# Remodelling a Three-Helix Minibinder Against a Leptospira p15 Coactivator

Target, Transcriptional Coactivator p15 from Leptospira (possibly one domain of it): MIQTLTFINTQKGSLRALFYGKLLEIQNRIRYFRIDFGDFKMSVIRDIDKGKGEIIRVEISEFKGNKYLNLRVWYTDSEGEYKPTQKGIAIPVGLYDEVKDAILAAESLLN

Starting design, a 70-residue minibinder: SSPPAFLGYAFDALFELIDDLREAVEKGDEEGIRKAKESLLKIPRKMFPVTEDPELRKDLEELMEVVEMA

In silico complex, binder last:
Amino acid sequence: MIQTLTFINTQKGSLRALFYGKLLEIQNRIRYFRIDFGDFKMSVIRDIDKGKGEIIRVEISEFKGNKYLNLRVWYTDSEGEYKPTQKGIAIPVGLYDEVKDAILAAESLLN
Amino acid sequence: SSPPAFLGYAFDALFELIDDLREAVEKGDEEGIRKAKESLLKIPRKMFPVTEDPELRKDLEELMEVVEMA
């Protein structure tokens, strides 16, 4: 009886230690990827209210020497901070003029 | 042509959620564990289509396996 209870408590402690060790190891490997992923810089141009706690954020990003114009949906978390969603597009700088021309050409069809 | 803004934020969200899960397990907070697990499974799935690095994909899969054990 007493030995069985001690064994169960020891196994719970060992399982927690194994879990924490595995989680820490994976976190460190992914964090190394974040660092090796490199710098990216963001410059927000405009936040457009989409309603229901969401915005469309227009921003410039730079990653490994390449610039992108981002249009992306962001949501408001429980603390009032904006977080990105997967809904968006990053337009390489070389395609900007073509996208701009397409957007401007759409004006008459939006009326 | 990579969507770098999403990946950068996704990494940061993962680290915050991993810390949340660790804290919830330490406190025996069953609701916190459930919430953190649910979120931690969603973010790697969203990262898979936008990353081609096989080692990162492998680590994300391993993370999800460990998270399931919690």

No binding was measured for this document; the structures and the outcomes alike are computed predictions.

## 1. p.Ala5Ile

The first candidate carried p.Ala5Ile, in the binder's first helix. On this prediction, the swap would make binding stronger than in the starting design, so it became the current lead. Ala5 had packed only on the target's Met42; Ile5 reached both Phe40 and Met42. The likely reason is size: a larger greasy side chain can cover more of a nonpolar strand surface.

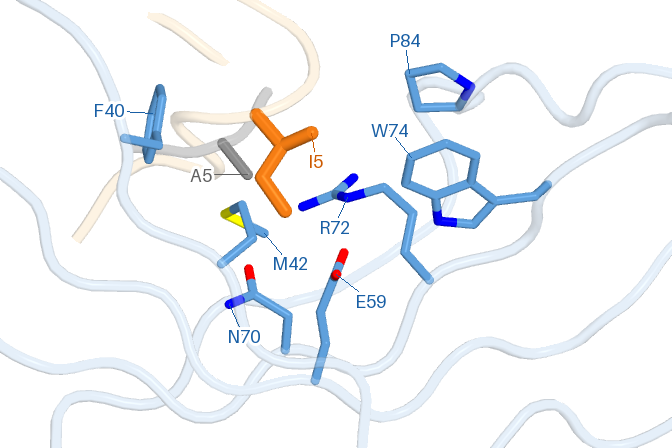
Close-up of p.Ala5Ile near target residues Phe40, Met42 and Trp74, with the old side chain in gray, the new one in orange and the target's residues in blue. Only one of the repeated predictions is pictured each time, with dashes for its possible hydrogen bonds; the discussion ignores those that don't recur across predictions.

## 2. p.Asp12Trp/p.Asp59Leu

This candidate joined p.Asp12Trp, in the first helix, to p.Asp59Leu, in the third. The interaction made by the double variant was predicted to lose a great deal of strength against the current lead, which stayed in place. In the lead, Asp12 could form a salt bridge with the target's Arg34, and Asp59 formed one with Arg29 while packing on Arg29 and Ile30. The model found no trustworthy placement for the variant, so its new contacts cannot be read. Both swaps removed a negative charge facing an arginine, which may have contributed, but the pair does not show which swap mattered more.

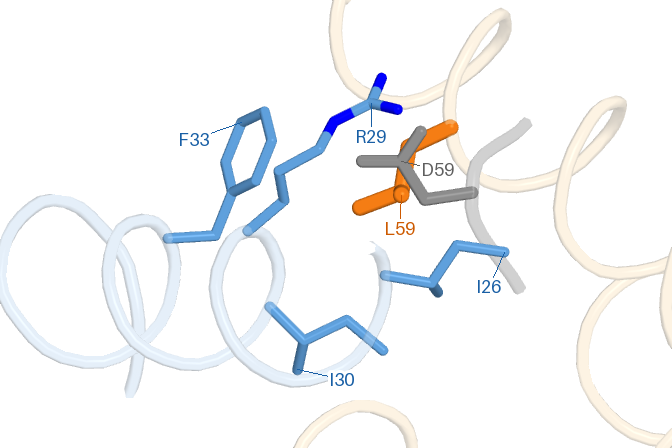
Close-up of p.Asp59Leu, with target residues Ile26, Arg29, Ile30 and Phe33.

## 3. p.Asp12Phe

Here position 12 was changed alone, by p.Asp12Phe. Annotation for the binder: the swap is predicted to make it bind the target far worse, and the current lead was kept. Asp12 had been placed to pair with the target's Arg34. Phe12 gave no dependable pose, so nothing can be said about what it touched. An uncharged, much bulkier ring probably suits this spot beside an arginine poorly.

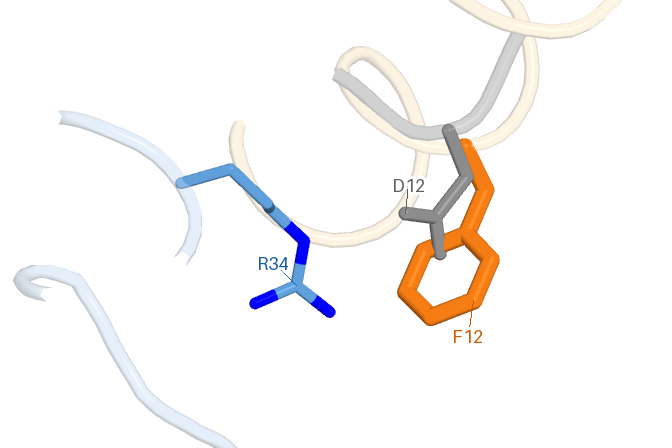
Close-up of p.Asp12Phe, laid onto the earlier design's pose, with target residue Arg34.

## 4. p.Asp59Tyr

The next candidate carried p.Asp59Tyr, in the third helix. With this swap, binding came out about equal to the current lead in the prediction, and the lead was left unchanged. Asp59 had packed on the target's Arg29 and Ile30 and held a salt bridge with Arg29. Tyr59 gave up that salt bridge but packed on Ile26 as well as on Arg29 and Ile30. The broader aromatic surface may have made up for the lost charge pairing.

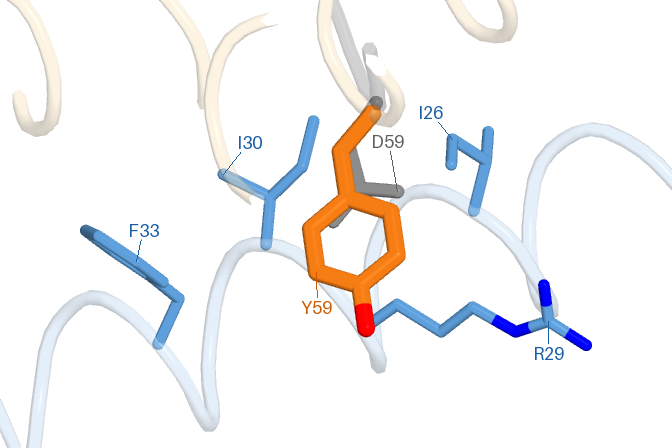
Close-up of p.Asp59Tyr, with target residues Ile26, Arg29, Ile30 and Phe33.

## 5. p.Phe11Trp

This candidate exchanged one aromatic residue of the first helix for another, p.Phe11Trp. On this prediction, the swap would make binding far weaker, and the current lead was retained. Phe11 had packed among the target's Ile30, Phe33, Arg34 and Phe37, all on helical segments. With Trp11 the model gave no reliable pose. Since both side chains are aromatic, the larger size of tryptophan is the likelier problem in a site already filled by phenylalanine.

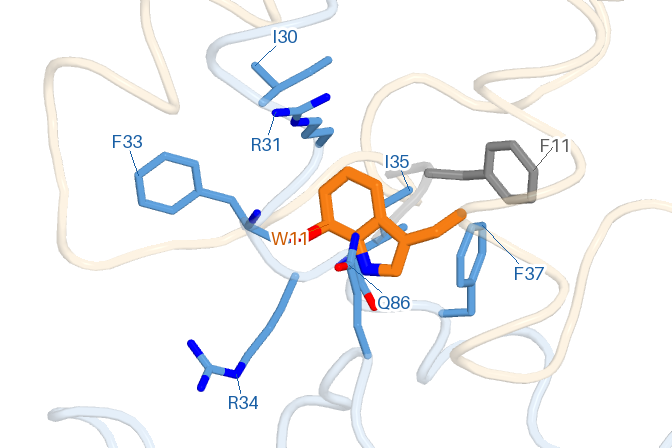
Close-up of p.Phe11Trp, with target residues Ile30, Phe33, Arg34 and Phe37.

## 6. p.Glu62Met

A third-helix candidate followed, p.Glu62Met. The interaction made by this variant was predicted to keep the strength of the current lead, which was not replaced. Glu62 had packed on the target's Ile26 and formed a salt bridge with Arg29. Met62 still packed on Ile26, without the salt bridge. Methionine is nonpolar and of similar length, so the retained packing may have offset the missing charge.

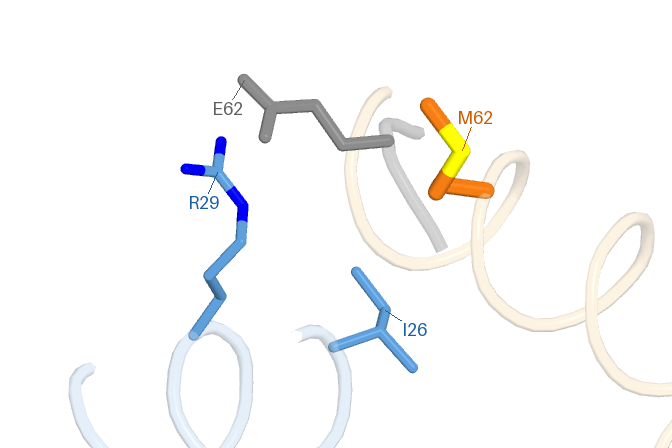
Close-up of p.Glu62Met, with target residues Ile26 and Arg29.

## 7. p.Asp59Glu

Position 59 was tried again, with p.Asp59Glu. Annotation for the binder: the swap is predicted to make it bind the target better, and this candidate, which also kept Ile5, became the current lead. The local contacts hardly changed: Glu59, like Asp59, packed on the target's Arg29 and Ile30 and held a salt bridge with Arg29. Glutamate has the same charge on a longer side chain, which may make Arg29 easier to reach. Elsewhere, the binder's Tyr9 gained a hydrogen bond to Asn70, while Asp12 lost its salt bridge with Arg34.

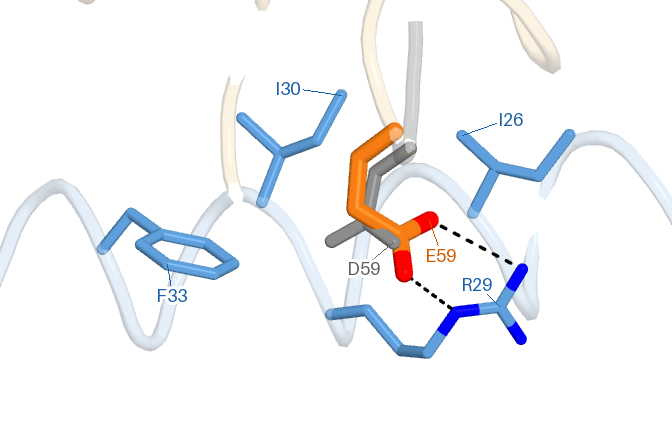
Close-up of p.Asp59Glu, with target residues Ile26, Arg29, Ile30 and Phe33.

## 8. p.Phe15Gln

The eighth candidate carried p.Phe15Gln, in the first helix. With this swap, binding came out far weaker than for the current lead in the prediction, and the lead stood. Phe15 had packed on the target's Gln27, Ile30, Arg31 and Arg34. Gln15 made hydrogen bonds to Gln27 and Arg31 instead, and lost that packing. The polar contacts probably could not repay the loss of a broad aromatic surface. Ile5 also lost contacts with Phe63, Tyr68 and Ala90.

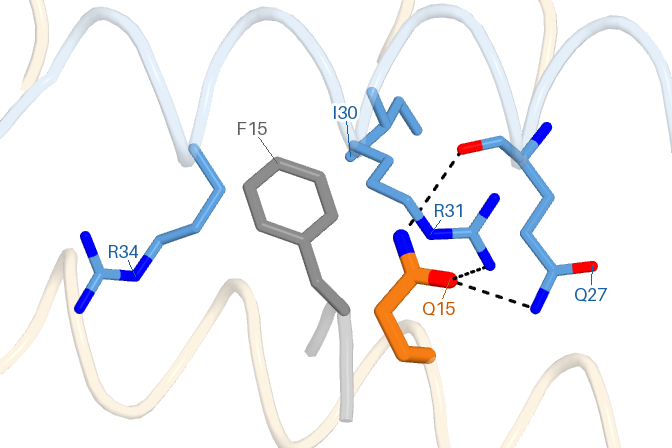
Close-up of p.Phe15Gln, with target residues Gln27, Ile30, Arg31 and Arg34.

## 9. p.Tyr9Met/p.Gly28Asp

Two swaps came together here: p.Tyr9Met, in the first helix, and p.Gly28Asp, in the loop after it. On this prediction, the pair would make binding far weaker, so neither was carried forward. Tyr9 had packed across seven target residues, including Phe40, Arg72 and Trp74, with hydrogen bonds to Glu59 and Asn70. Met9 kept only Met42, Trp74 and Pro84. Asp28 gained salt bridges with Lys12 and Arg16, where Gly28 had made only slight contact. The shrunken contact at position 9 is the likelier cause, though the two swaps were not separated.

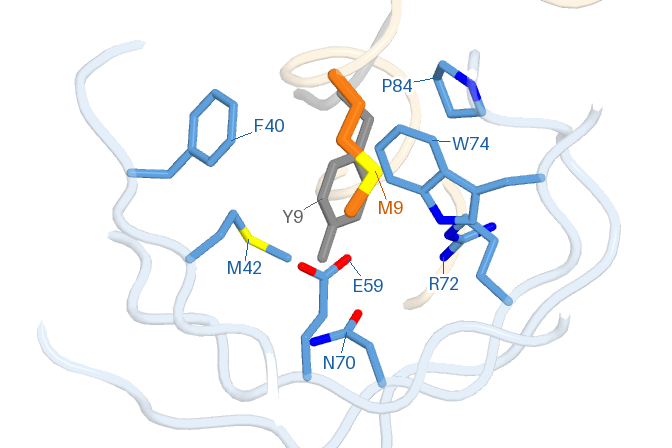
Close-up of p.Tyr9Met, with target residues Phe40, Met42, Glu59, Asn70, Arg72, Trp74 and Pro84.

## 10. p.Ile5Phe/p.Leu60Ala

This candidate combined p.Ile5Phe, in the first helix, with p.Leu60Ala, in the third. The interaction made by the double variant was predicted to lose much strength against the current lead, which was kept. Ile5 had packed on the target's Phe40, Phe63, Tyr68 and Ala90; Leu60 had only grazed Ile30. The variant had no dependable pose. Phenylalanine may be too large for the site that held isoleucine, but the loss of Leu60 could equally have contributed.

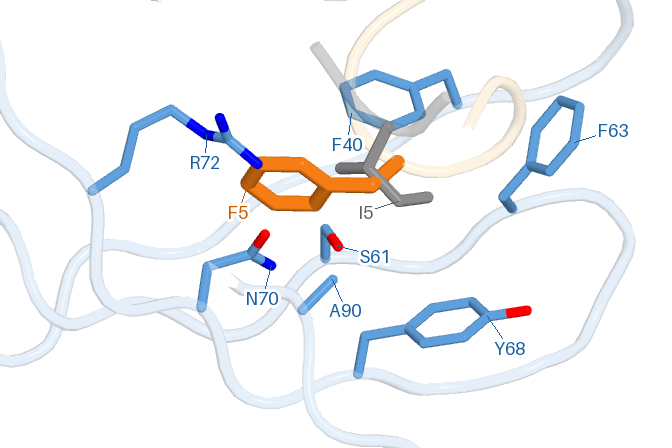
Close-up of p.Ile5Phe, laid onto the earlier design's pose, with target residues Phe40, Phe63, Tyr68 and Ala90.

## 11. p.Arg22Met

Next came p.Arg22Met, towards the end of the first helix. Annotation for the binder: the swap is predicted to make it bind the target far worse, and the current lead remained. Arg22 had formed hydrogen bonds to the target's Tyr20 and Gln27 while packing on Tyr20, Leu23 and Leu24. Met22 yielded no reliable pose. Methionine can pack but cannot make those side-chain hydrogen bonds, a plausible reason for the drop.

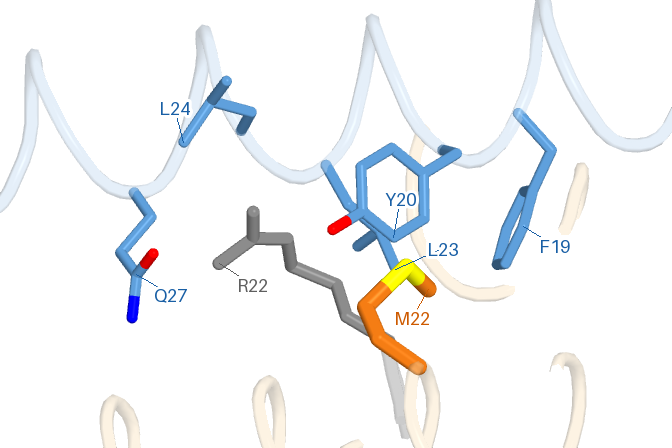
Close-up of p.Arg22Met, laid onto the earlier design's pose, with target residues Tyr20, Leu23, Leu24 and Gln27.

## 12. p.Lys35Thr

The twelfth candidate carried p.Lys35Thr, in the second helix. With this swap, binding came out weaker than for the current lead in the prediction, and the lead was unchanged. Lys35 had made only slight contact with the target's Ser78, and the shorter Thr35 made no lasting contact at all. Small losses appeared elsewhere, including Tyr9 against Arg72. So little changed locally that the contacts do not really account for the result.

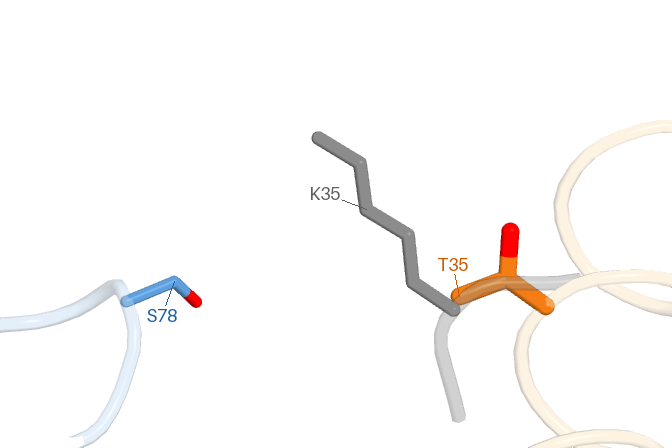
Close-up of p.Lys35Thr, with target residue Ser78.

## 13. p.Glu26Lys

This candidate reversed a charge in the first helix, p.Glu26Lys. On this prediction, the swap would make binding no different, and the current lead was kept. Glu26 had packed on the target's Tyr20, and Lys26 did the same. Both side chains are long enough to lie against the ring, so the charge seems to matter little here. Two nearby contacts did disappear: Arg22's hydrogen bond to Gln27 and Glu30's salt bridge with Arg16.

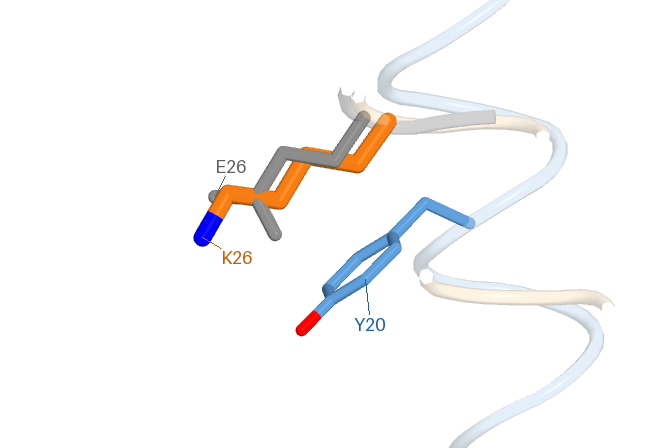
Close-up of p.Glu26Lys, with target residue Tyr20.

## 14. p.Glu16Arg

A second charge reversal in the first helix followed, p.Glu16Arg. The interaction made by this variant was predicted to lose a great deal of strength against the current lead, which stayed in place. Glu16 had sat near the target's Glu81, a like charge that ought to be unfavorable. Arg16 of the binder, however, formed no steady contact, and Ile5 lost Phe63, Tyr68 and Ala90. Charge alone would have suggested the opposite result, and the contacts do not show why it went this way.

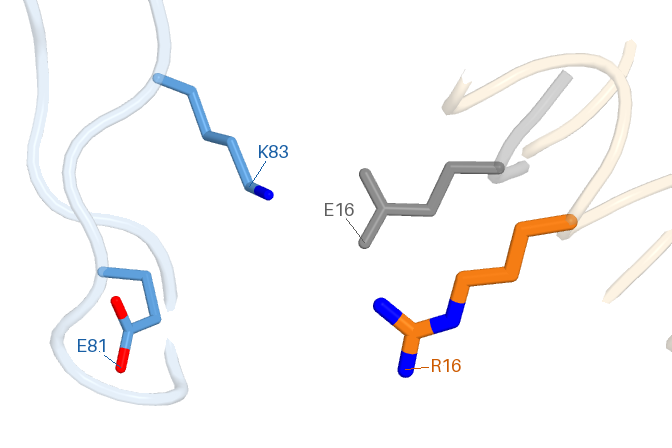
Close-up of p.Glu16Arg, with target residues Glu81 and Lys83.

## 15. p.Pro4Glu/p.Gly8Val

Two first-helix swaps were made together, p.Pro4Glu and p.Gly8Val. Annotation for the binder: the pair is predicted to make it bind the target far better, and both joined Ile5 and Glu59 in the new current lead. Pro4 and Gly8 had barely met the target. Glu4 packed on Phe37 and Phe63 and formed a salt bridge with Lys64, while Val8 packed on Phe37, Phe40 and Phe63. Ser2 also gained hydrogen bonds to Arg72. Added charge pairing and nonpolar cover both fit the gain, but their shares are unknown.

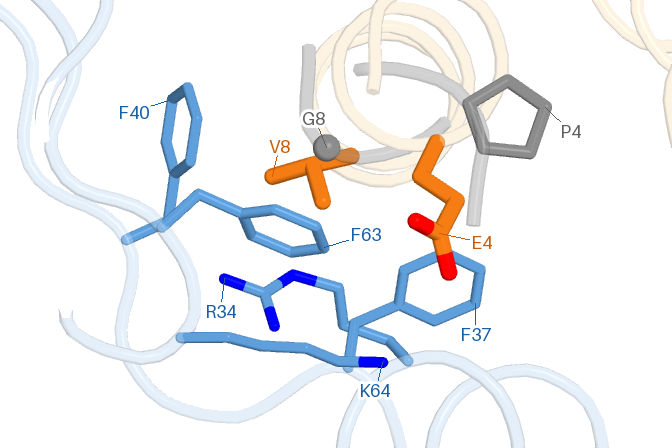
Close-up of p.Pro4Glu/p.Gly8Val, with target residues Phe37, Phe40, Phe63 and Lys64.

## 16. p.Lys46Glu

This candidate carried p.Lys46Glu, at the end of the second helix. With this swap, binding came out weaker than for the current lead in the prediction, so the lead was not changed. Lys46 had packed on the target's Tyr75. Glu46 lost that contact and only brushed Thr85 and Gln86. The lost packing on the tyrosine is a reasonable, though unproven, explanation.

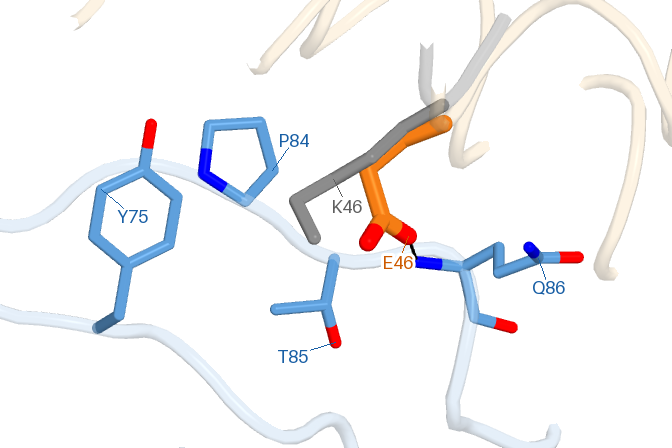
Close-up of p.Lys46Glu, with target residues Tyr75, Pro84, Thr85 and Gln86.

The overall best was therefore the candidate carrying p.Ala5Ile/p.Asp59Glu/p.Pro4Glu/p.Gly8Val, predicted to bind far better than the starting design: SSPEIFLVYAFDALFELIDDLREAVEKGDEEGIRKAKESLLKIPRKMFPVTEDPELRKELEELMEVVEMA

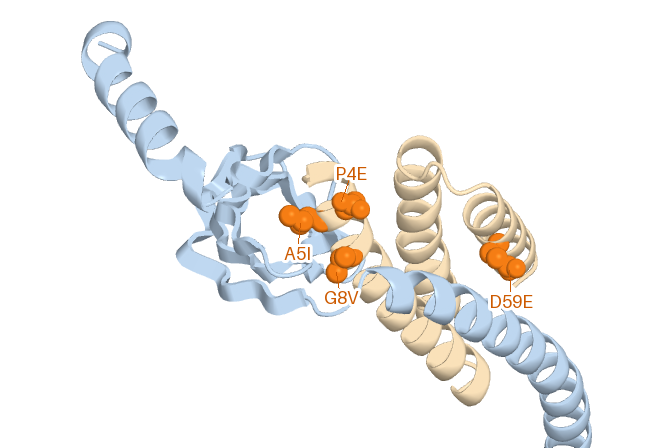
The whole final complex, with the target in pale blue, the binder in pale orange and the side chains that differ from the start as orange spheres.

## What this target wants from a binder

The predictions favor a first helix that carries most of the interface. Against the target's Phe37, Phe40 and Phe63, they favor branched nonpolar side chains at positions 5 and 8, with glutamate at position 4 near Lys64; the benefits of positions 4 and 8 were not separated. They favor phenylalanine at 11 and 15, where a larger ring and a polar replacement, respectively, fared far worse. Tyrosine at 9 and arginine at 22 combine packing with hydrogen bonds, though the evidence at 9 came from a paired swap.

In the third helix, glutamate at 59 suits Arg29 best among the residues tried. Tyrosine there was tolerated, as was methionine at 62, so no single salt bridge in this region appears indispensable. Position 26 accepted either charge.

The predictions advise against phenylalanine at 12, and against arginine at 16 for reasons that remain unclear. They also favor keeping lysine at 35 and 46. Phenylalanine at 5 is doubtful, since it was tried only alongside another swap. Overall, they favor filling the nonpolar surface with side chains that fit, then placing acidic groups near the target's basic residues.